Engineer: The target is an OmpH family outer membrane protein from a Saprospiraceae bacterium: MKHLFMVFFLFFIGFTMNGQKNITFINQQVENLEIQLVKKGEHLKLTTLQLEELSKIFNEKFERVQTVLAKYSVKSEVSKEMTKIEDEFTPKVESILTFNQRLALHNERKKPVKSSLE

The starting design is a 93-residue minibinder: SDEEVEDLSPKEAANLAIKALPKGGSGDFSKRQFKVLKRVVKLYKKNPDLIKSYFQKAIEKMDDEDANRVSNFVIWMVGAPDLLIKYLKIMSQ

The two are predicted to dock like this:
């Protein structure tokens, strides 16, 4: 289980040698998603087709973030625009995933840490 | 202190950066938190493998929610450090 994060960081080290920032960012986002899935089961690993489609989606997201940060400099406006980006791109990413992959990611995000305080 | 931020070792900077990352949607991201995160990005540029190794070691000890949050910061630091700094500066206002 913790070994899956070790594999993730090894890929990060390899990609720092690339001179193209968009390619590096895209690969890291896809690899992070794959590590999260494989933590829940090796059978949930992304396919080659999913990797290719997710790369296109993350490239578009990256370009939208660049545009927001080039156009806006006020905290509230940047926060609003970044929320719009997340709301638009989360369904696009999830539409590429299988039902079981989405279920695995959903369960990870529902960690019950806050309920233990009450 | 501010002076400790400028003199931080790579290990100390990574540990303080993890503490400086907001844990929720809290609106209380400060200029001091920004300075710590900016410092670790500068150290990453000088010594990428060393900084990554400290983040990797820290992430191994985290639950999934914290590990994902810190991993997302690392993704931006490695792939788009200038955009990350610009975003963090705006959010620290």
């Amino acid at each position: 289980m913790k070994h899956l994060f070790m594999v993730f960081f090894l890929f990060f080290i390899g990609f720092t040698m690339n001179g193209q920032k968009n390619i590096t960012f895209i690969n890291q986002q896809v690899e992070n998603l794959e590590i999260q899935l494989v933590k829940k089961g090796e059978h949930l690993k992304l396919t080659t087709l999913q990797l290719e489609e997710l790369s296109k989606i993350f490239n578009e997201k990256f370009e939208r973030v660049q545009t927001v940060l080039a156009k806006y400099s006020v905290k509230s406006e940047v926060s609003k625009e970044m929320t719009k980006i997340e709301d638009e791109f989360t369904p696009k990413v999830e539409s590429i995933l299988t039902f079981n992959q989405r279920l695995a990611l959903h369960n990870e995000r529902k960690k019950p840490v806050k309920s233990s305080l009450e | 202190s501010d002076e400790e931020v400028e003199d931080l070792s790579p290990k100390e900077a990574a540990n303080l950066a993890i503490k400086a990352l907001p844990k929720g949607g809290s609106g209380d991201f400060s200029k001091r938190q920004f300075k710590v995160l900016k410092r670790v990005v500068k150290l990453y540029k000088k010594n990428p493998d060393l900084i990554k190794s400290y983040f990797q070691k820290a992430i191994e000890k985290m639950d999934d929610e914290d590990a994902n949050r810190v991993s997302n910061f690392v993704i931006w630091m490695v792939g788009a450090p200038d955009l990350l700094i610009k975003y963090l500066k705006i959010m620290s206002q």

Where does it sit?

Analyst: Binder helix 5 lies against the target's Phe25, Gln28, Gln29, Asn32, Phe62 and Val65. Helix 6 covers a patch that includes target Leu69, Lys75, Val78 and Met82. Every structure and binding effect here is computed, not measured. Each mutant is compared with the parent sequence, meaning the best design so far.

Engineer: After N72Q, how well is the binder predicted to bind?

Analyst: Probably better than before. Asn72, on helix 5, only grazes target Gln29. Gln72 hydrogen-bonds to it, and the binder moves somewhat. The extra methylene plausibly brings the amide within reach. This mutant becomes the parent sequence.

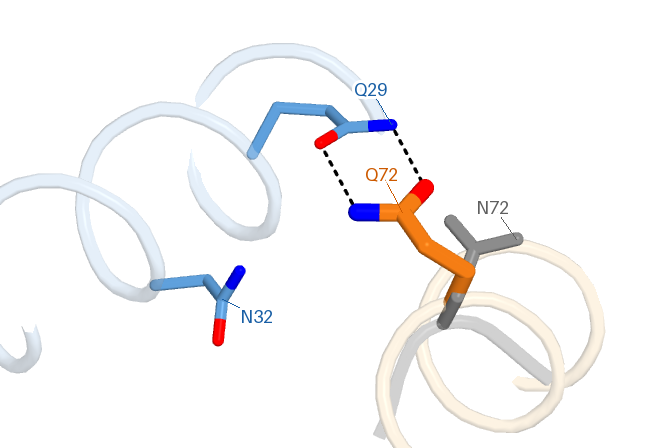
N72Q near target Gln29 and Asn32, with the old side chain gray, the new one orange and target residues blue. Dashes in these pictures mark polar contacts in a single prediction; the text follows the consensus of the predictions, so the two can differ.

Engineer: Does K19L make it a better or a worse binder?

Analyst: Neither; predicted binding stays comparable. On helix 2, neither Lys19 nor Leu19 holds a contact with the target, so the swap is left out.

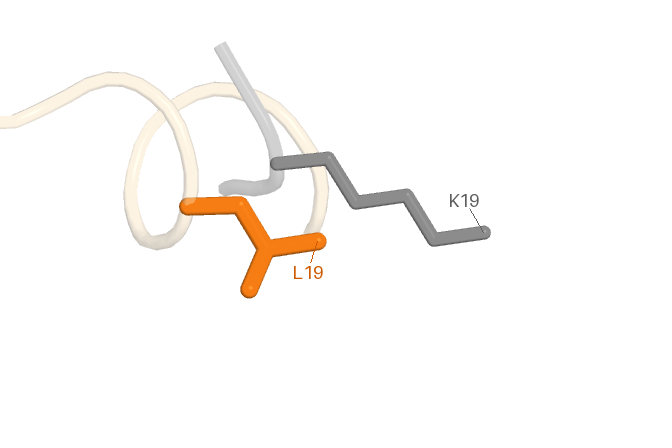
K19L, with no target residue near enough to draw.

Engineer: Would I75N be expected to raise or lower binding?

Analyst: Lower it, most likely. The binder's Ile75, on helix 5, nestles against target Phe25, Gln28, Gln29 and Asn32. Asn75 keeps only the two glutamines, and the binder repositions. A small polar amide seems a poor substitute for hydrocarbon beside an aromatic ring. Ile75 stays.

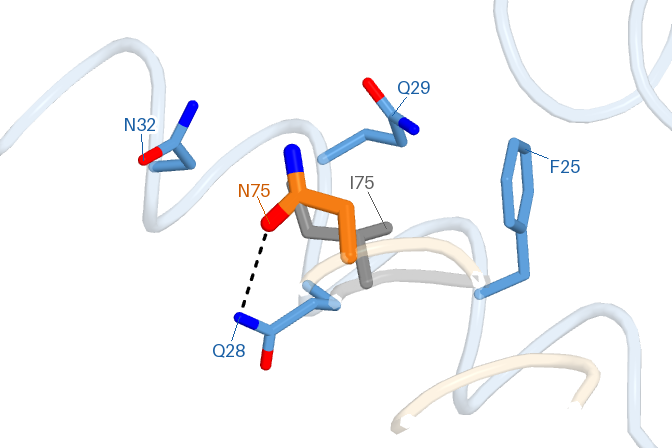
I75N among target Phe25, Gln28, Gln29 and Asn32.

Engineer: How well is it expected to bind after D64E?

Analyst: Probably about as well as before. Asp64, on helix 5, sits near the like-charged target Glu108, whereas Glu64 forms a salt bridge with target Lys40. That looks favorable, but exposed salt bridges often contribute little, since water competes for both charges. Asp64 remains.

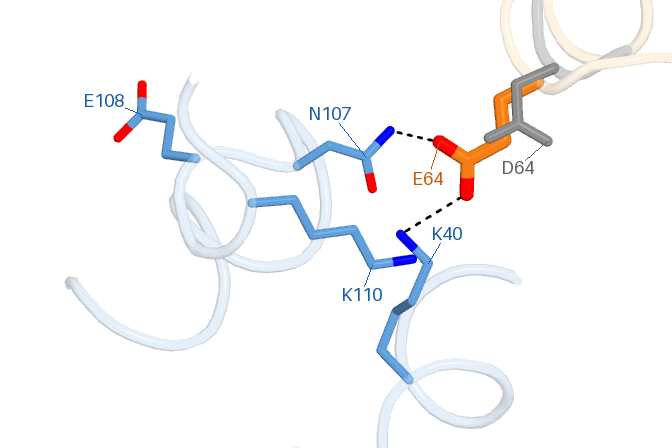
D64E with target Lys40, Asn107, Glu108 and Lys110.

Engineer: Is a mutant with I75V and Y87F better or worse?

Analyst: A worse binder, by prediction. Val75, a carbon shorter than isoleucine, no longer reaches target Phe25. On helix 6, Phe87 retains Tyr87's contacts with target Leu69, Val78 and Met82. The binder shifts, and new salt bridges to target Lys39 and Lys21 don't rescue it. Losing Phe25 again is suggestive, though the missing tyrosine hydroxyl could also matter. Neither swap is kept.

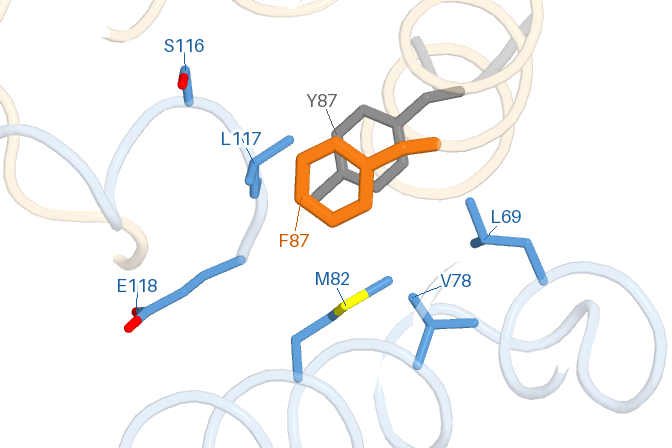
Y87F near target Leu69, Val78 and Met82.

Engineer: Is G79D with M91Y predicted to raise or lower binding?

Analyst: Most likely lower it a great deal. Gly79, on helix 5, skims target Lys21, Thr24 and Phe25; Asp79 puts a charge beside the last two with little contact. Met91, on helix 6, rests against target Lys75 and Ser79, while Tyr91 touches Lys75 and Val78 and hydrogen-bonds to Ser79. The binder adopts a different pose altogether. Either the charge or the bulky ring could be responsible, and both are dropped.

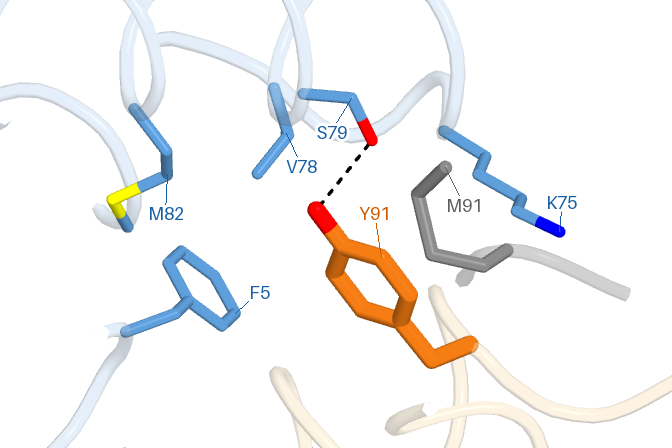
M91Y near target Lys75, Val78, Ser79 and Met82.

Engineer: After D28Q and I75E, how is it predicted to bind?

Analyst: Probably less well. The binder's loop residue Asp28 brushes target Lys75, a contact Gln28 lacks. Glu75 abandons the isoleucine's whole site for target Leu10. As the binder moves toward the target's N-terminal residues, Gln72 loses its hydrogen bond and binder Trp76 leaves target Phe25 and Phe62. I suspect the charge at 75, although this pair doesn't isolate it. The parent sequence stands.

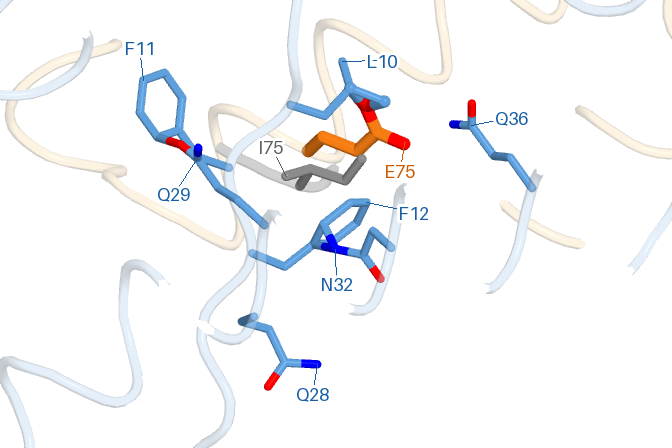
I75E with target Leu10, Gln28, Gln29 and Asn32.

Engineer: Does D63H give a better or a worse binder?

Analyst: Neither, the prediction says. Asp63, in a binder loop, touches target Lys110 and His63 doesn't, so that contact appears dispensable. The swap isn't adopted.

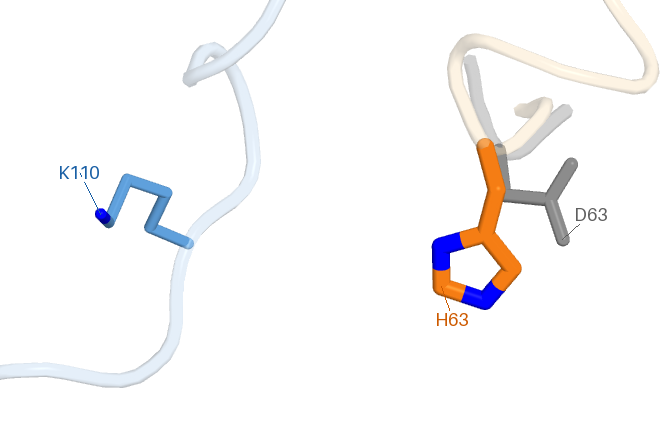
D63H near target Lys110.

Engineer: Would K45E with Q72N be expected to raise or lower binding?

Analyst: Lower it, most likely. Position 45, on helix 3, is off the interface with either charge. Returning to Asn72 removes the hydrogen bond to target Gln29. That is the likelier cause, since the first mutant compares these two amides on their own. Neither swap stays.

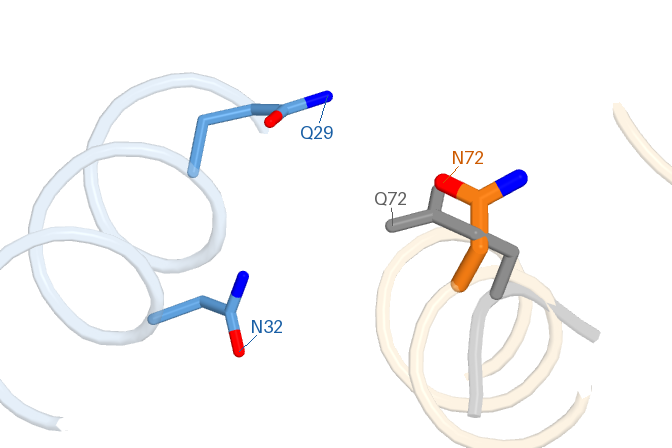
Q72N near target Gln29 and Asn32.

Engineer: How well is it modelled to bind after I90Y and M91L?

Analyst: Probably far less well. On helix 6, Tyr90 keeps Ile90's contacts with target Ser73 and Val78 and adds Leu69. Leu91 makes a backbone hydrogen bond to target Lys75 but gives up methionine's packing against Lys75 and Ser79. The binder shifts. The ring may be too bulky, or branched leucine may fit less well than flexible methionine. Both are discarded.

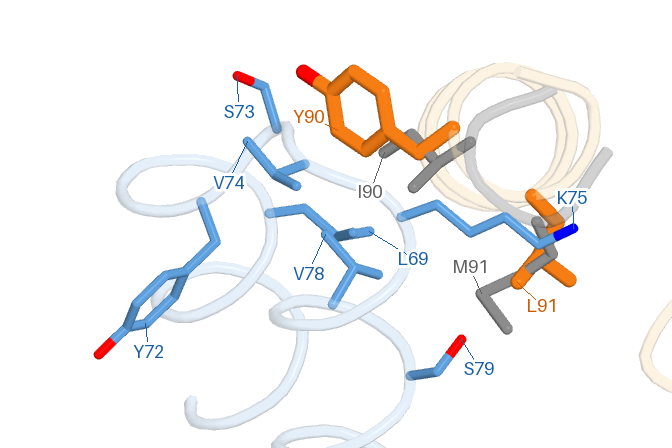
I90Y and M91L near target Leu69, Ser73, Lys75, Val78 and Ser79.

Engineer: Do A58L and G79A make it better or worse?

Analyst: A better binder, as modelled. Position 58, on helix 4, stays clear of the target. Ala79 settles against target Thr24 and Phe25, which glycine only skims. With a change in seating, binder Trp76 gains target Leu117, while binder Leu83 loses Phe62. The methyl may fill a small gap, and alanine favors helices more than glycine does, but Leu58 could also help by steadying the fold. Both swaps enter the parent sequence.

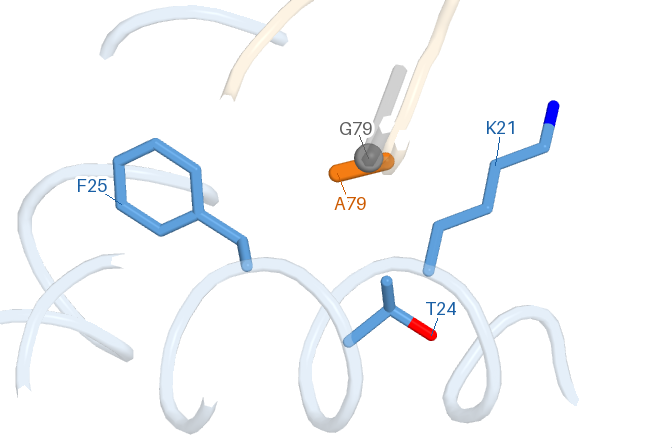
G79A near target Lys21, Thr24 and Phe25.

Engineer: Would L50E be expected to raise or lower binding?

Analyst: Neither; it would likely leave predicted binding unchanged. Neither side chain engages the target from this spot on helix 4. Elsewhere, binder Asp28 gains a salt bridge to target Lys75 and Trp76 loses target Leu117, among other changes that perhaps offset each other. Leu50 stays.

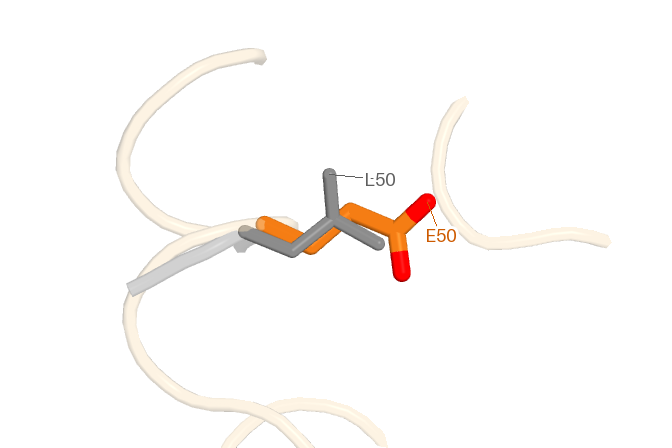
L50E, with no target residue close enough to show.

Engineer: After N68Q and I90R, how well is it expected to bind?

Analyst: Probably about as well as before. On helix 5, Gln68 hydrogen-bonds to target Asn32 and Gln36, where Asn68 makes only glancing contacts. Arg90 bonds to the backbone of target Leu69 and Tyr72, but lacks isoleucine's packing against Lys75 and Val78. The binder shifts, and its Lys86 loses a hydrogen bond to the Leu69 backbone. Gains and losses may cancel, and neither swap is taken.

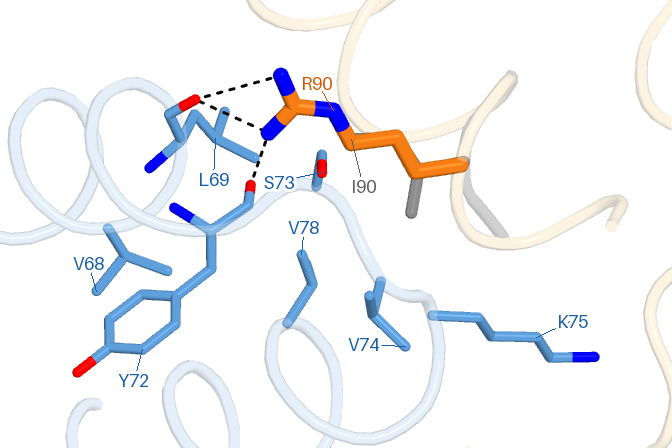
I90R near target Leu69, Tyr72, Ser73, Lys75 and Val78.

Engineer: Is it better or worse with I18A and P22L?

Analyst: Neither; computed binding stays comparable. Position 18, on helix 2, is away from the target throughout. The loop residue Pro22 touches target Glu118 and Leu22 doesn't, while binder Asn68 picks up a hydrogen bond to target Gln36. The proline contact seems inessential. The parent sequence is unchanged.

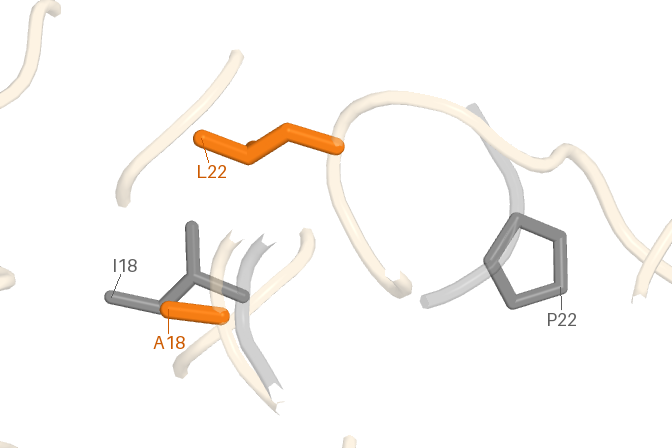
P22L and I18A, with the old binder overlaid on the new pose and no target residue near enough to draw.

Engineer: Is S71R predicted to raise or lower binding?

Analyst: Most likely neither. On helix 5, Arg71 leans on target Asn32, which Ser71 hardly reaches. Meanwhile, a salt bridge that binder Asp64 makes with target Lys40 in the current parent sequence disappears. The trade looks even, so Ser71 stays.

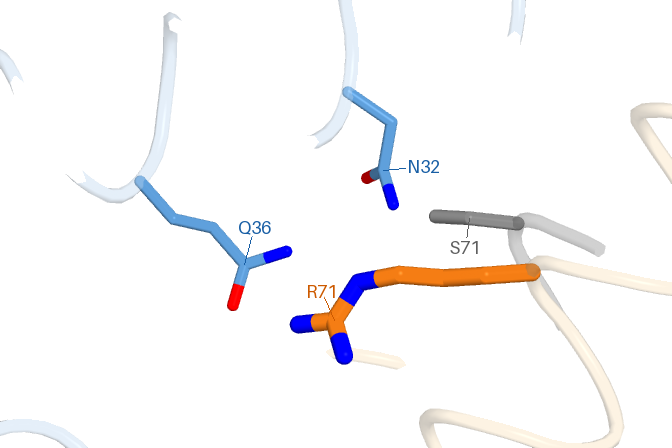
S71R near target Asn32 and Gln36.

Engineer: How well is it predicted to bind after N15R?

Analyst: Probably as well as before. Neither Asn15 nor Arg15, on helix 2, has a lasting contact with the target, so the added charge has no evident partner. It isn't carried forward.

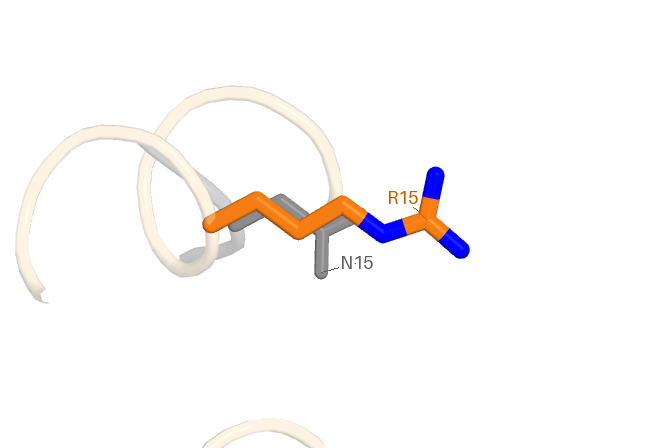
N15R, with no target residue close enough to draw.

Engineer: Does Q72K make it a better or a worse binder?

Analyst: A much worse one, by prediction. Lys72 loses the hydrogen bond to target Gln29 and only brushes Asn32. The binder slips, parting its Trp76 from target Phe62 and its Val78 from target Gln28. Length alone apparently isn't enough: glutamine's neutral amide can both donate and accept hydrogen bonds, while charged lysine only donates. Gln72 stays.

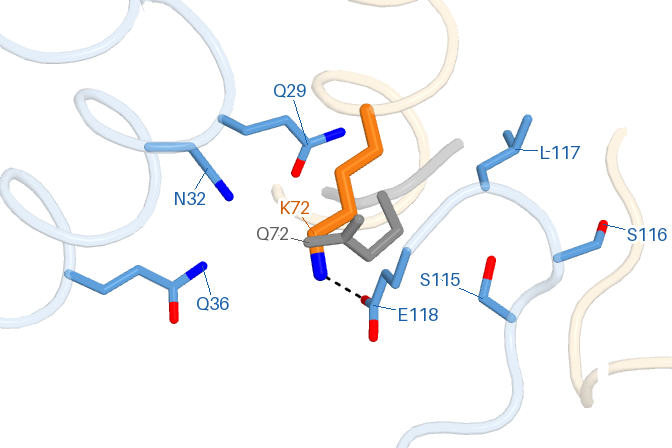
Q72K near target Gln29, Asn32 and Gln36.

Engineer: Which design comes out best overall?

Analyst: The one carrying A58L, N72Q and G79A. It is predicted to bind far better than the starting design, with a confidently modelled interface: SDEEVEDLSPKEAANLAIKALPKGGSGDFSKRQFKVLKRVVKLYKKNPDLIKSYFQKLIEKMDDEDANRVSQFVIWMVAAPDLLIKYLKIMSQ

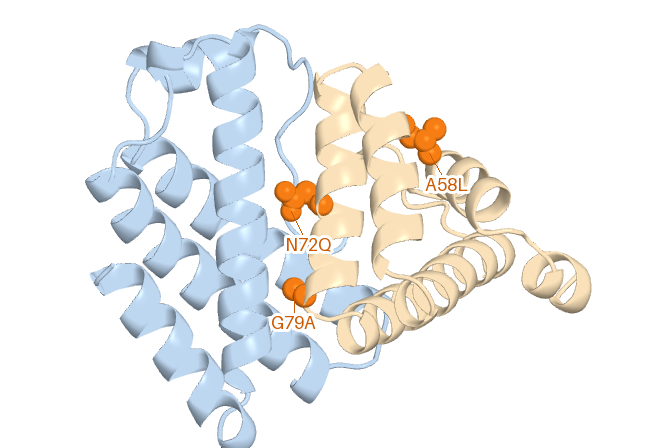
The final complex, with the target pale blue, the binder pale orange and side chains that differ from the start as orange spheres.

Engineer: So what does this target want from a binder?

Analyst: The predictions favor a close, largely nonpolar fit along binder helices 5 and 6. On helix 5, that means Ile75 against target Phe25, small Ala79 beside Thr24 and Phe25, and glutamine at 72 to hydrogen-bond with Gln29. Ala79's support comes only in company with Leu58. Trp76 spans target Phe25, Phe62, Val65 and Leu117, though no mutant tests it.

On helix 6, Leu83, Lys86 and Tyr87 gather around target Leu69, while Ile90 and Met91 lie against target Lys75.

The predictions disfavor asparagine or lysine at 72 and smaller or polar residues at 75. Aspartate at 79 and tyrosine at 90 or 91 are suspect, though seen only in paired swaps. Extra polar contacts at the rim, and the swaps on helix 2, bring no predicted gain.